A protein surface rich in serine and glycine gives a binder little to grip. Nonpolar side chains are scattered, and each polar group that becomes buried must find a partner to replace the water it loses. This is the problem posed by a site of strands and loops on a lipoprotein from Gammaproteobacteria, approached here with a nanobody.

The target sequence is: MERRAFTSLLCLMLLGFQAQASSTYRCNSRLVSLEATTTEVRSKCGEPASSSLVGYKEVIDDYGYRQEVAVEEWIYGPNHGMLHFLRFEGSRLRGIRSRRGN

The starting nanobody is: QVQLQESGGGLVQPGGSLRLSCAASGDVSSILLMGWYRQSPGKQRELVATINRKGDTFHVYSVKGRFTISRENAKNAWYLQMNSLKPEDTGVYYCHAYLRGRRGSWGQGTQVTVSS

Backbone model:
Amino acid sequence: MERRAFTSLLCLMLLGFQAQASSTYRCNSRLVSLEATTTEVRSKCGEPASSSLVGYKEVIDDYGYRQEVAVEEWIYGPNHGMLHFLRFEGSRLRGIRSRRGN
Amino acid sequence: QVQLQESGGGLVQPGGSLRLSCAASGDVSSILLMGWYRQSPGKQRELVATINRKGDTFHVYSVKGRFTISRENAKNAWYLQMNSLKPEDTGVYYCHAYLRGRRGSWGQGTQVTVSS
């Protein structure tokens, strides 16, 4: 339990060592927040430069049953020297990481 | 399926230059974004640069001004021009293709050694 949760957090931290986690993503004049659906994000921000299945995650649904949802990573950019990584679990935005460069 | 093969690595003195190449075959039209990564001894693989289908580029701060990612559509090839090389640039360099809705593809890696 604690070790599994800690391992998950460690993996996320390793993936984002040079990236900043945030709760919103700005695409031009629009904002999307955590929990946004894939439909909302695509509507506001357009098609990502890349999207890929990165794994599956077990979640508990509204009825208490264990379900398995796809984990997808969408990449927006490069834009103005920035890359944005949006992680979806199922159809919900669960993580936003941005990296500065150029 | 997409297959990637890197080339162009080698031994070079500090201040020198190398050009890495990444040749793609198979379902190349499925590649939405190409990236170069590197792995130094005892460290995790890290992003170096990316280029999307529009030609927009991203380079990490540590290589800004020294490395340039590019692509040649006619040859299904991507390049990493590395100038002003430093010992800390030593590592295995990989190209990585980001694919629509699928797990991405990695090349085998090419060694870059900037002389001691």

Residues are numbered sequentially along each chain, without an antibody numbering scheme. All structures and effects described are computational predictions, and none has been confirmed by experiment.

Initially, the binder's CDR1 and CDR3 loops lie against the target strand around Ser50, while CDR2 covers target Pro78, Leu83 and the chain's C-terminal end. Each step mutates the best binder so far, called the reference.

The first step changes leucine 32 to phenylalanine, asparagine 52 to phenylalanine and arginine 103 to lysine. Leu32 rests on target Ala49 and Ser50, Asn52 meets target Pro78, and Arg103 grazes target Leu53 and Val54. Following these mutations, the binder is predicted to bind less tightly. No reliable pose emerges, so crowding by the new rings is only a conjecture.

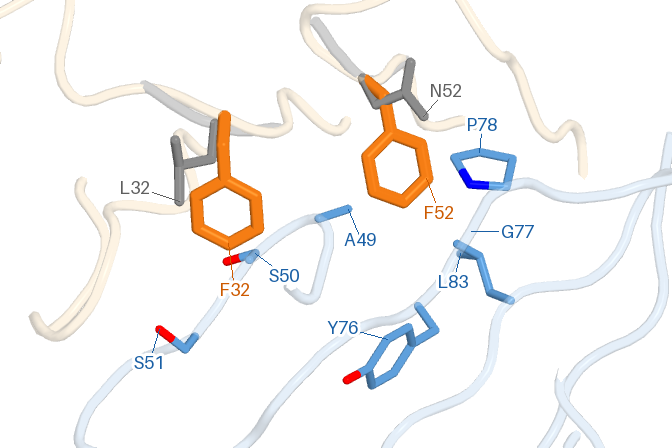
Phenylalanines 32 and 52 near target Ala49, Ser50 and Pro78, with the designs overlaid, old side chains gray, new ones orange and target residues blue. The close-ups each come from a single predicted structure, whose polar contacts are dashed; a bond that most other predictions lack is treated as absent in the text.

The next step takes leucine 33 to aspartate and phenylalanine 58 to proline. Leu33 lies against target Ser50 and Ile75, and Phe58 sits among target Pro78, Gly81 to Leu83, and Arg99 to Gly101. Set against the reference, this variant is a weaker predicted binder. Its placement is uncertain, but removing a well-surrounded ring and putting a charge beside isoleucine could both be costly.

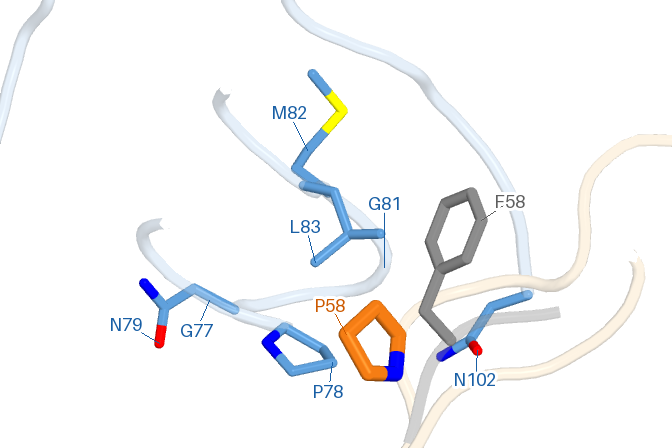
Phenylalanine 58 to proline, overlaid near target Pro78, Gly81 and Leu83.

The same two regions are then altered by mutating leucine 32 to alanine and phenylalanine 58 to tryptophan. Should this pair be adopted, the target is expected to be held far more tightly, and the variant becomes the reference. Ala32 only brushes target Ala49 and Ser50. Trp58 keeps most of the old ring's neighbors and hydrogen-bonds to the backbone of target Gly81. Elsewhere, binder Leu47 gains contact with target Phe85, while Asn52 loses its packing against target Pro78. An indole offers more surface and an NH donor, which plausibly helps, although the alanine may share the credit.

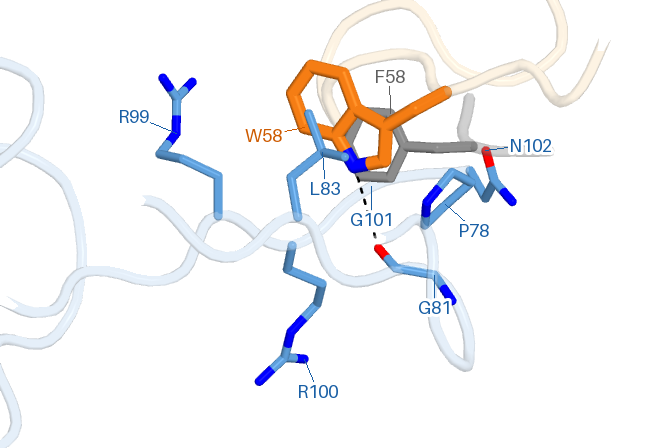
Phenylalanine 58 to tryptophan among target Pro78, Gly81, Leu83 and Arg99.

Next come alanine 32 to isoleucine, at that light contact, and glycine 101 to histidine, where the CDR3 backbone hydrogen-bonds to that of target Ser51. With these mutations, the predicted interaction is severely undermined. The model cannot place the binder with confidence. A side chain at 101 may interfere with the close approach that this backbone pairing requires.

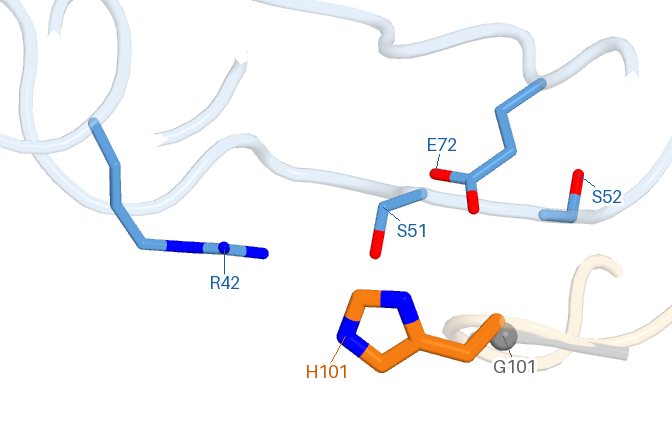
Glycine 101 to histidine, overlaid near target Ser51 and Ser52.

Another step changes tryptophan 58 to phenylalanine, at the Gly81 hydrogen bond, and arginine 100 to lysine. Binder Arg100 forms a salt bridge with target Glu47 and a hydrogen bond with target Ser51, while lying near the like charge of target Arg42. After these changes, the binder is expected to bind less tightly. Phe58 retains the packing and Lys100 the salt bridge, but both hydrogen bonds disappear. Their loss is a likely cause, though the two contributions cannot be separated.

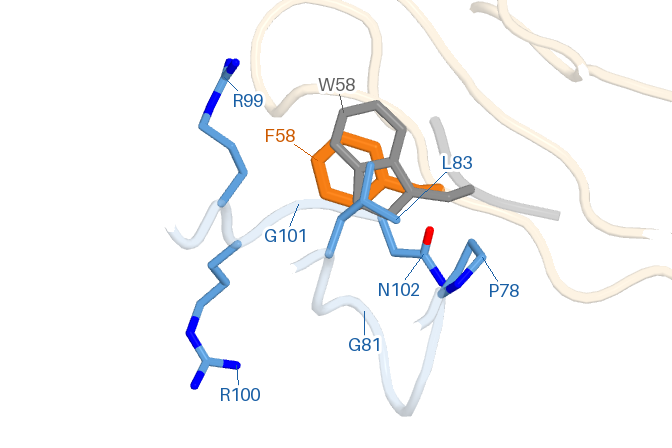
Tryptophan 58 to phenylalanine beside target Pro78, Gly81 and Leu83.

Threonine 50 to tryptophan is then combined with arginine 102 to phenylalanine. Binder Thr50 skims target Leu83, and Arg102 pairs backbone to backbone with target Leu53. Compared with the reference, the variant has much weaker predicted binding. No dependable complex results. One possibility is that a second indole finds no room near Leu83, which Trp58 already covers.

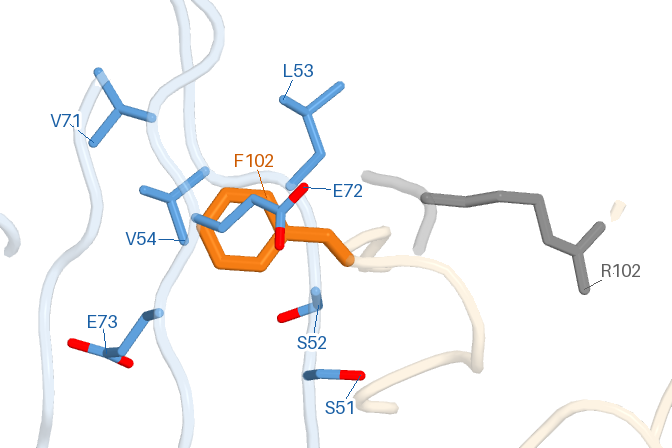
Arginine 102 to phenylalanine, overlaid near target Ser52, Leu53 and Glu72.

The following step mutates alanine 32 to glycine and leucine 99 to phenylalanine. Both original residues lightly touch the target strand, the former at Ala49 and Ser50, the latter at Ser51 and Ser52. Were these adopted, the modelled hold on the target would be far weaker. The pose is unresolved, and such marginal contacts do not explain so large a loss.

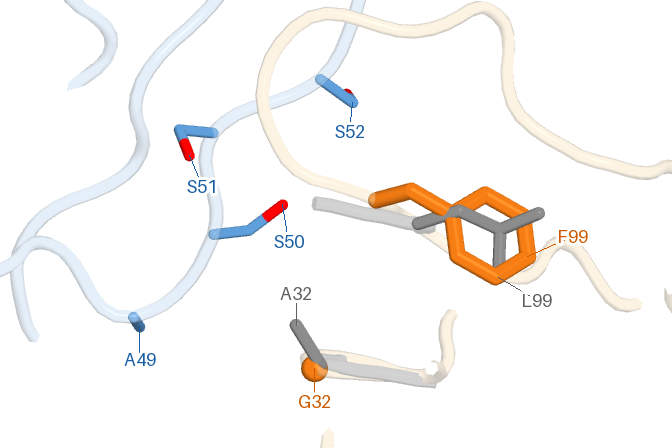
Leucine 99 to phenylalanine and alanine 32 to glycine, overlaid along target Ala49 to Ser52.

Leucine 33 to aspartate is next paired with tyrosine 98 to leucine, replacing two residues that lie against target Ser50 and Ile75. Owing to this pair, the computed interaction is greatly weakened, and no credible pose is found. Asp33 has now appeared in two unfavorable variants, suggesting, without isolating the effect, that a carboxylate suits this partly nonpolar patch poorly.

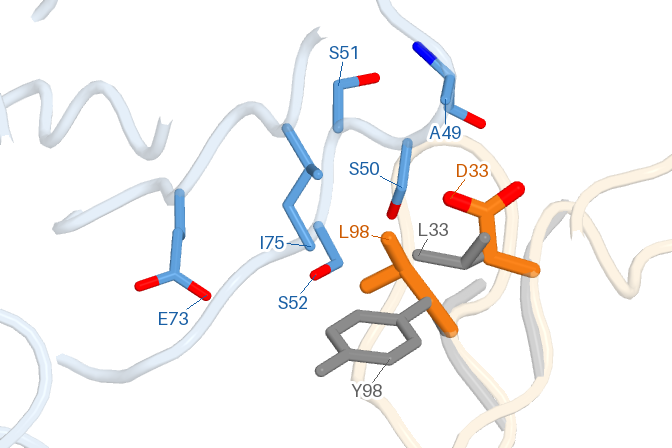
Tyrosine 98 to leucine and leucine 33 to aspartate, overlaid near target Ser50 and Ile75.

Within CDR3, glycine 101 to tryptophan accompanies arginine 103 to glutamine. The glycine bonds to the backbone of target Ser51, and the arginine grazes target Leu53 through Tyr56. Following these mutations, the binder is predicted to bind far less tightly. Its position is again undetermined, consistent with a large ring obstructing the backbone pairing.

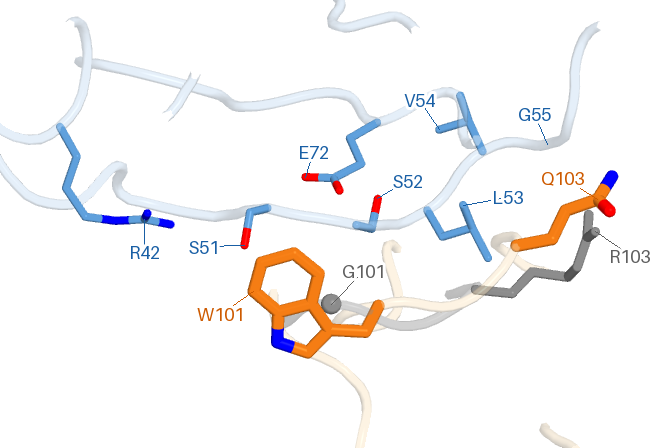
Glycine 101 to tryptophan and arginine 103 to glutamine near target Ser51 to Gly55.

A further step changes tyrosine 98 to serine, glycine 101 to lysine and arginine 102 to tyrosine. The original residues supply the packing against target Ser50 and Ile75 and the backbone bonds to target Ser51 and Leu53. Relative to the reference, the variant is a much weaker predicted binder. The pose shifts: Ser98 bonds to the backbone of target Ala49, Lys101 leans on target Glu47, and Tyr102 finds no steady partner. Trp58 trades its bond to target Gly81 for one to target Arg99. The lost CDR3 backbone pairing apparently goes uncompensated.

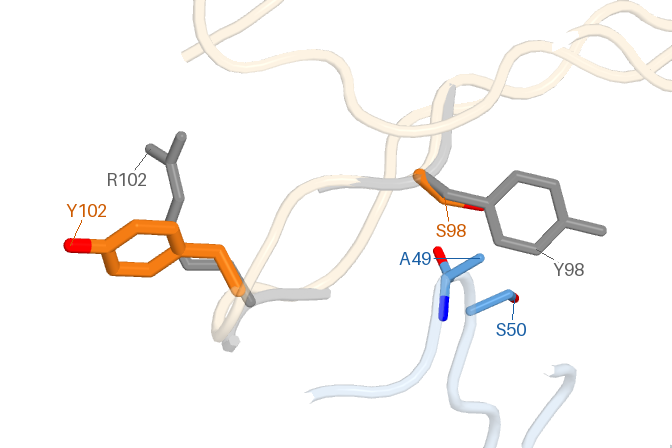
Tyrosine 98 to serine and arginine 102 to tyrosine, with the designs overlaid and target Ala49 and Ser50 drawn.

The next combination is tryptophan 58 to tyrosine, histidine 59 to asparagine, tyrosine 98 to threonine and glycine 101 to proline. It involves the ring beside target Pro78, the contact with target Ser50 and Ile75, and the backbone bonds from His59 to target Asn102 and from the glycine to target Ser51. Should it be adopted, the target is expected to be held far more weakly. No trustworthy pose remains. Proline lacks a backbone NH, but with both ends of the interface altered, the cause is unclear.

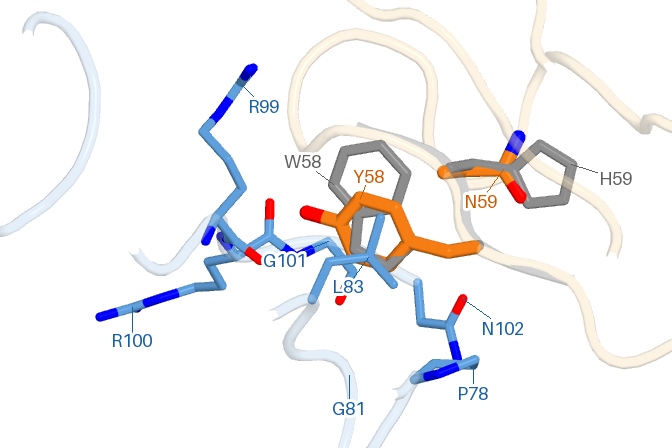
Tryptophan 58 to tyrosine and histidine 59 to asparagine, overlaid near target Pro78 and Asn102.

Alanine 32 to asparagine, beside target Ala49 and Ser50, then joins glycine 101 to lysine and arginine 102 to tyrosine, at the backbone bonds to target Ser51 and Leu53. Because of these mutations, the predicted interaction is strongly undermined. In a shifted pose, Asn32 just reaches target Ser50, Lys101 has no stable contact, and Tyr102 makes a hydrogen bond involving backbone with target Ser52. Binder Asp56 also leaves target Pro78. Once more, little seems to replace the original pairing.

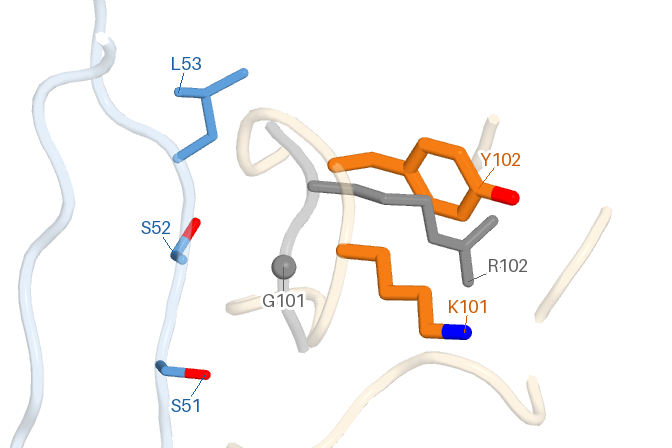
Arginine 102 to tyrosine and glycine 101 to lysine beside target Ser51 to Leu53.

Another step brings methionine 34 to isoleucine, asparagine 52 to aspartate, tryptophan 58 to phenylalanine and arginine 102 to leucine. Met34 has no steady target contact, Asn52 brushes target Gly77, Trp58 bonds to target Gly81, and Arg102 pairs with target Leu53. Following these changes, the binder is computed to bind far less tightly. Without a settled pose, losing the indole is only one candidate explanation.

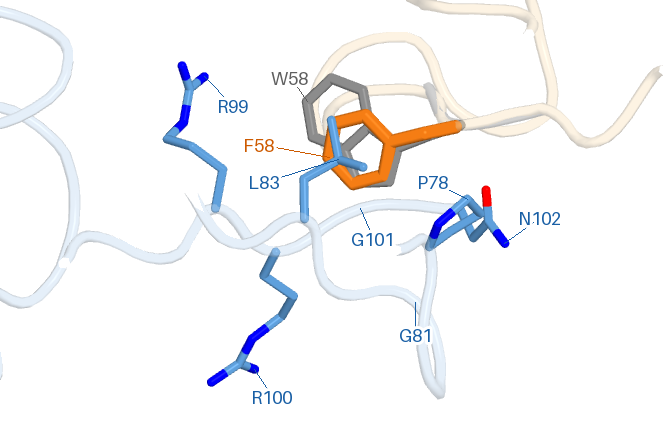
Tryptophan 58 to phenylalanine, overlaid among target Pro78, Leu83 and Arg99.

Threonine 57 to asparagine is then tested with tyrosine 98 to serine and arginine 102 to tyrosine. Thr57 skims target Pro78 and Asn102, Tyr98 covers target Ser50 and Ile75, and Arg102 pairs with target Leu53. Against the reference, this variant is the tighter predicted binder, and it takes over that role. The pose shifts, and Ser98 hydrogen-bonds to target Ser50, while Tyr102 lies across target Ser51, Ser52 and Glu72 and hydrogen-bonds to the glutamate. Asn57 remains peripheral. Binder Thr50 settles against target Pro78 and Leu83, and Leu33 moves from target Ser50 to Ala49, although the Trp58 bond to Gly81 and the Leu47 contact with Phe85 are lost. Well-matched hydroxyl groups probably help. The same serine and tyrosine fared badly alongside Lys101 and Thr57, however, so their value appears to depend on context.

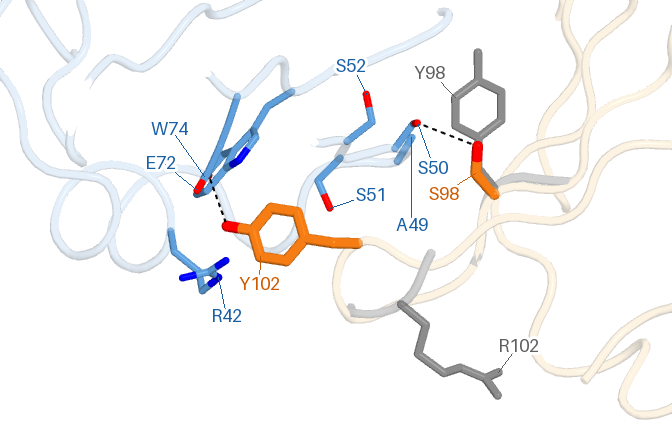
Arginine 102 to tyrosine and tyrosine 98 to serine, overlaid near target Ser50, Ser52 and Glu72.

The subsequent mutations are alanine 32 to asparagine, glycine 101 to leucine, arginine 103 to serine and glycine 104 to serine. In the current pose, Ala32 grazes target Ala49 and the others have no steady target contact. Should these be adopted, the target is predicted to be held more tightly, so this variant becomes the reference. Asn32 still grazes Ala49, Leu101 brushes target Ser51, and neither serine engages the target. These contacts do not explain the gain. Position 101 may now accept a side chain because its backbone bond has already been given up.

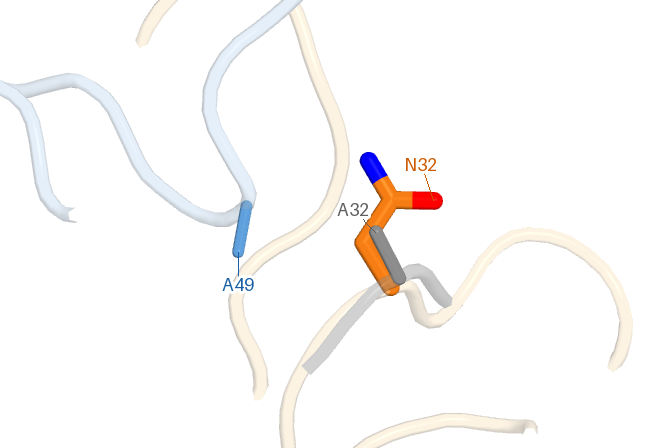
Alanine 32 to asparagine beside target Ala49.

Asparagine 57 to aspartate, serine 98 to glutamate and leucine 101 to glutamine come next. Asn57 lightly meets target Pro78, Gly81 and Asn102, Ser98 bonds to target Ser50, and Leu101 brushes target Ser51. Due to these mutations, the modelled interaction is severely undermined. The pose moves, with Asp57 bonding to target Asn102, Glu98 keeping the bond to Ser50, and Gln101 losing contact. Hydrogen bonds to neutral partners may not repay the cost of stripping water from carboxylates.

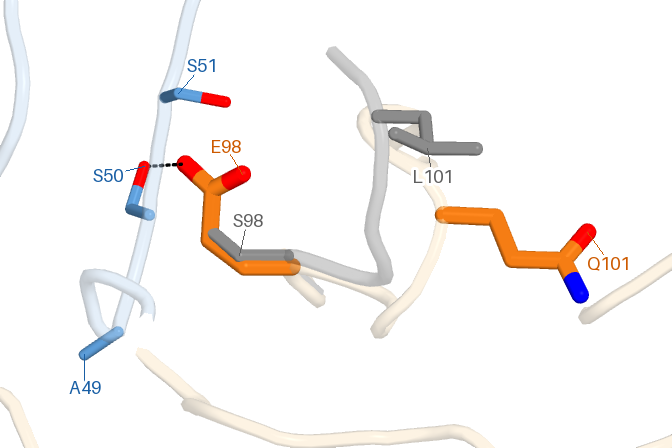
Serine 98 to glutamate and leucine 101 to glutamine near target Ala49 to Ser51.

A further step changes leucine 33 to phenylalanine, serine 98 to arginine, leucine 99 to phenylalanine and tyrosine 102 to leucine. Leu33 rests on target Ala49, Ser98 bonds to target Ser50, Leu99 makes no steady contact, and Tyr102 bonds to target Ser51 and Glu72. Following these mutations, the binder is expected to bind far less tightly. No pose is well supported, perhaps because bulk is added near the strand while the tyrosine's hydroxyl is removed.

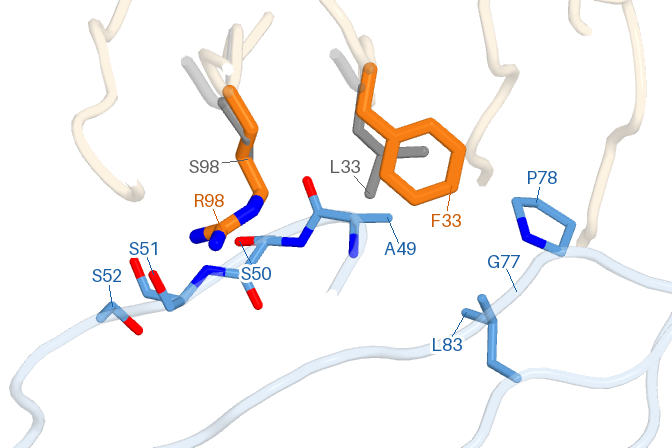
Leucine 33 to phenylalanine and serine 98 to arginine, overlaid near target Ala49 and Ser50.

The best design overall is therefore the standing reference, which carries Asn32, Asn57, Trp58, Ser98, Leu101, Tyr102, Ser103 and Ser104. Its interface is modelled confidently, and its predicted binding is far stronger than that of the starting nanobody.

Its sequence is: QVQLQESGGGLVQPGGSLRLSCAASGDVSSINLMGWYRQSPGKQRELVATINRKGDNWHVYSVKGRFTISRENAKNAWYLQMNSLKPEDTGVYYCHASLRLYSSSWGQGTQVTVSS

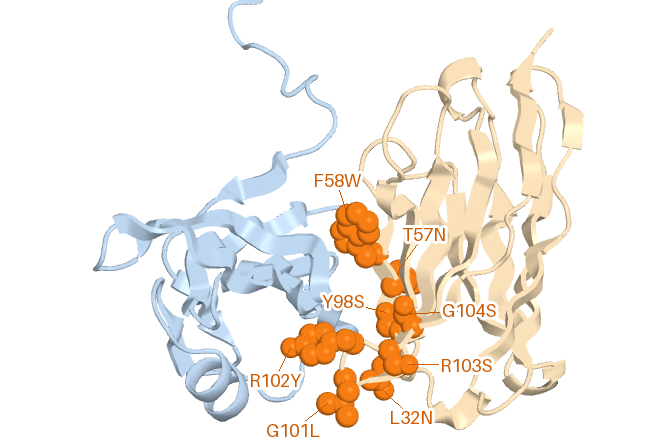
The final complex, with the target pale blue, the binder pale orange and side chains that differ from the start as orange spheres.

For this target, the predictions favor a binder anchored in two places. In CDR2, they favor tryptophan at 58, lying among target Pro78, Gly81 to Leu83, Arg99 and Gly101, and bonded in the final pose to the backbone of Arg99. Binder Thr50, Asn52 and Asp56 surround target Pro78, while His59 and Lys64 hold target Asn102. Along the serine-rich strand, they favor a nonpolar leucine at 33 against target Ala49, a small hydroxyl side chain at 98 for target Ser50, and at 102 an aromatic ring whose hydroxyl can reach target Glu72.

The predictions disfavor variants with a smaller residue at 58, a carboxylate at 33, a charge at 98, or added aromatic bulk at 32, 33, 50, 52 or 99. They also favor leaving binder position 101 as glycine for as long as its backbone pairs with the target. Because every mutation was made in company with others, these preferences are inferences about combinations, and each is best judged in the pose where it would act.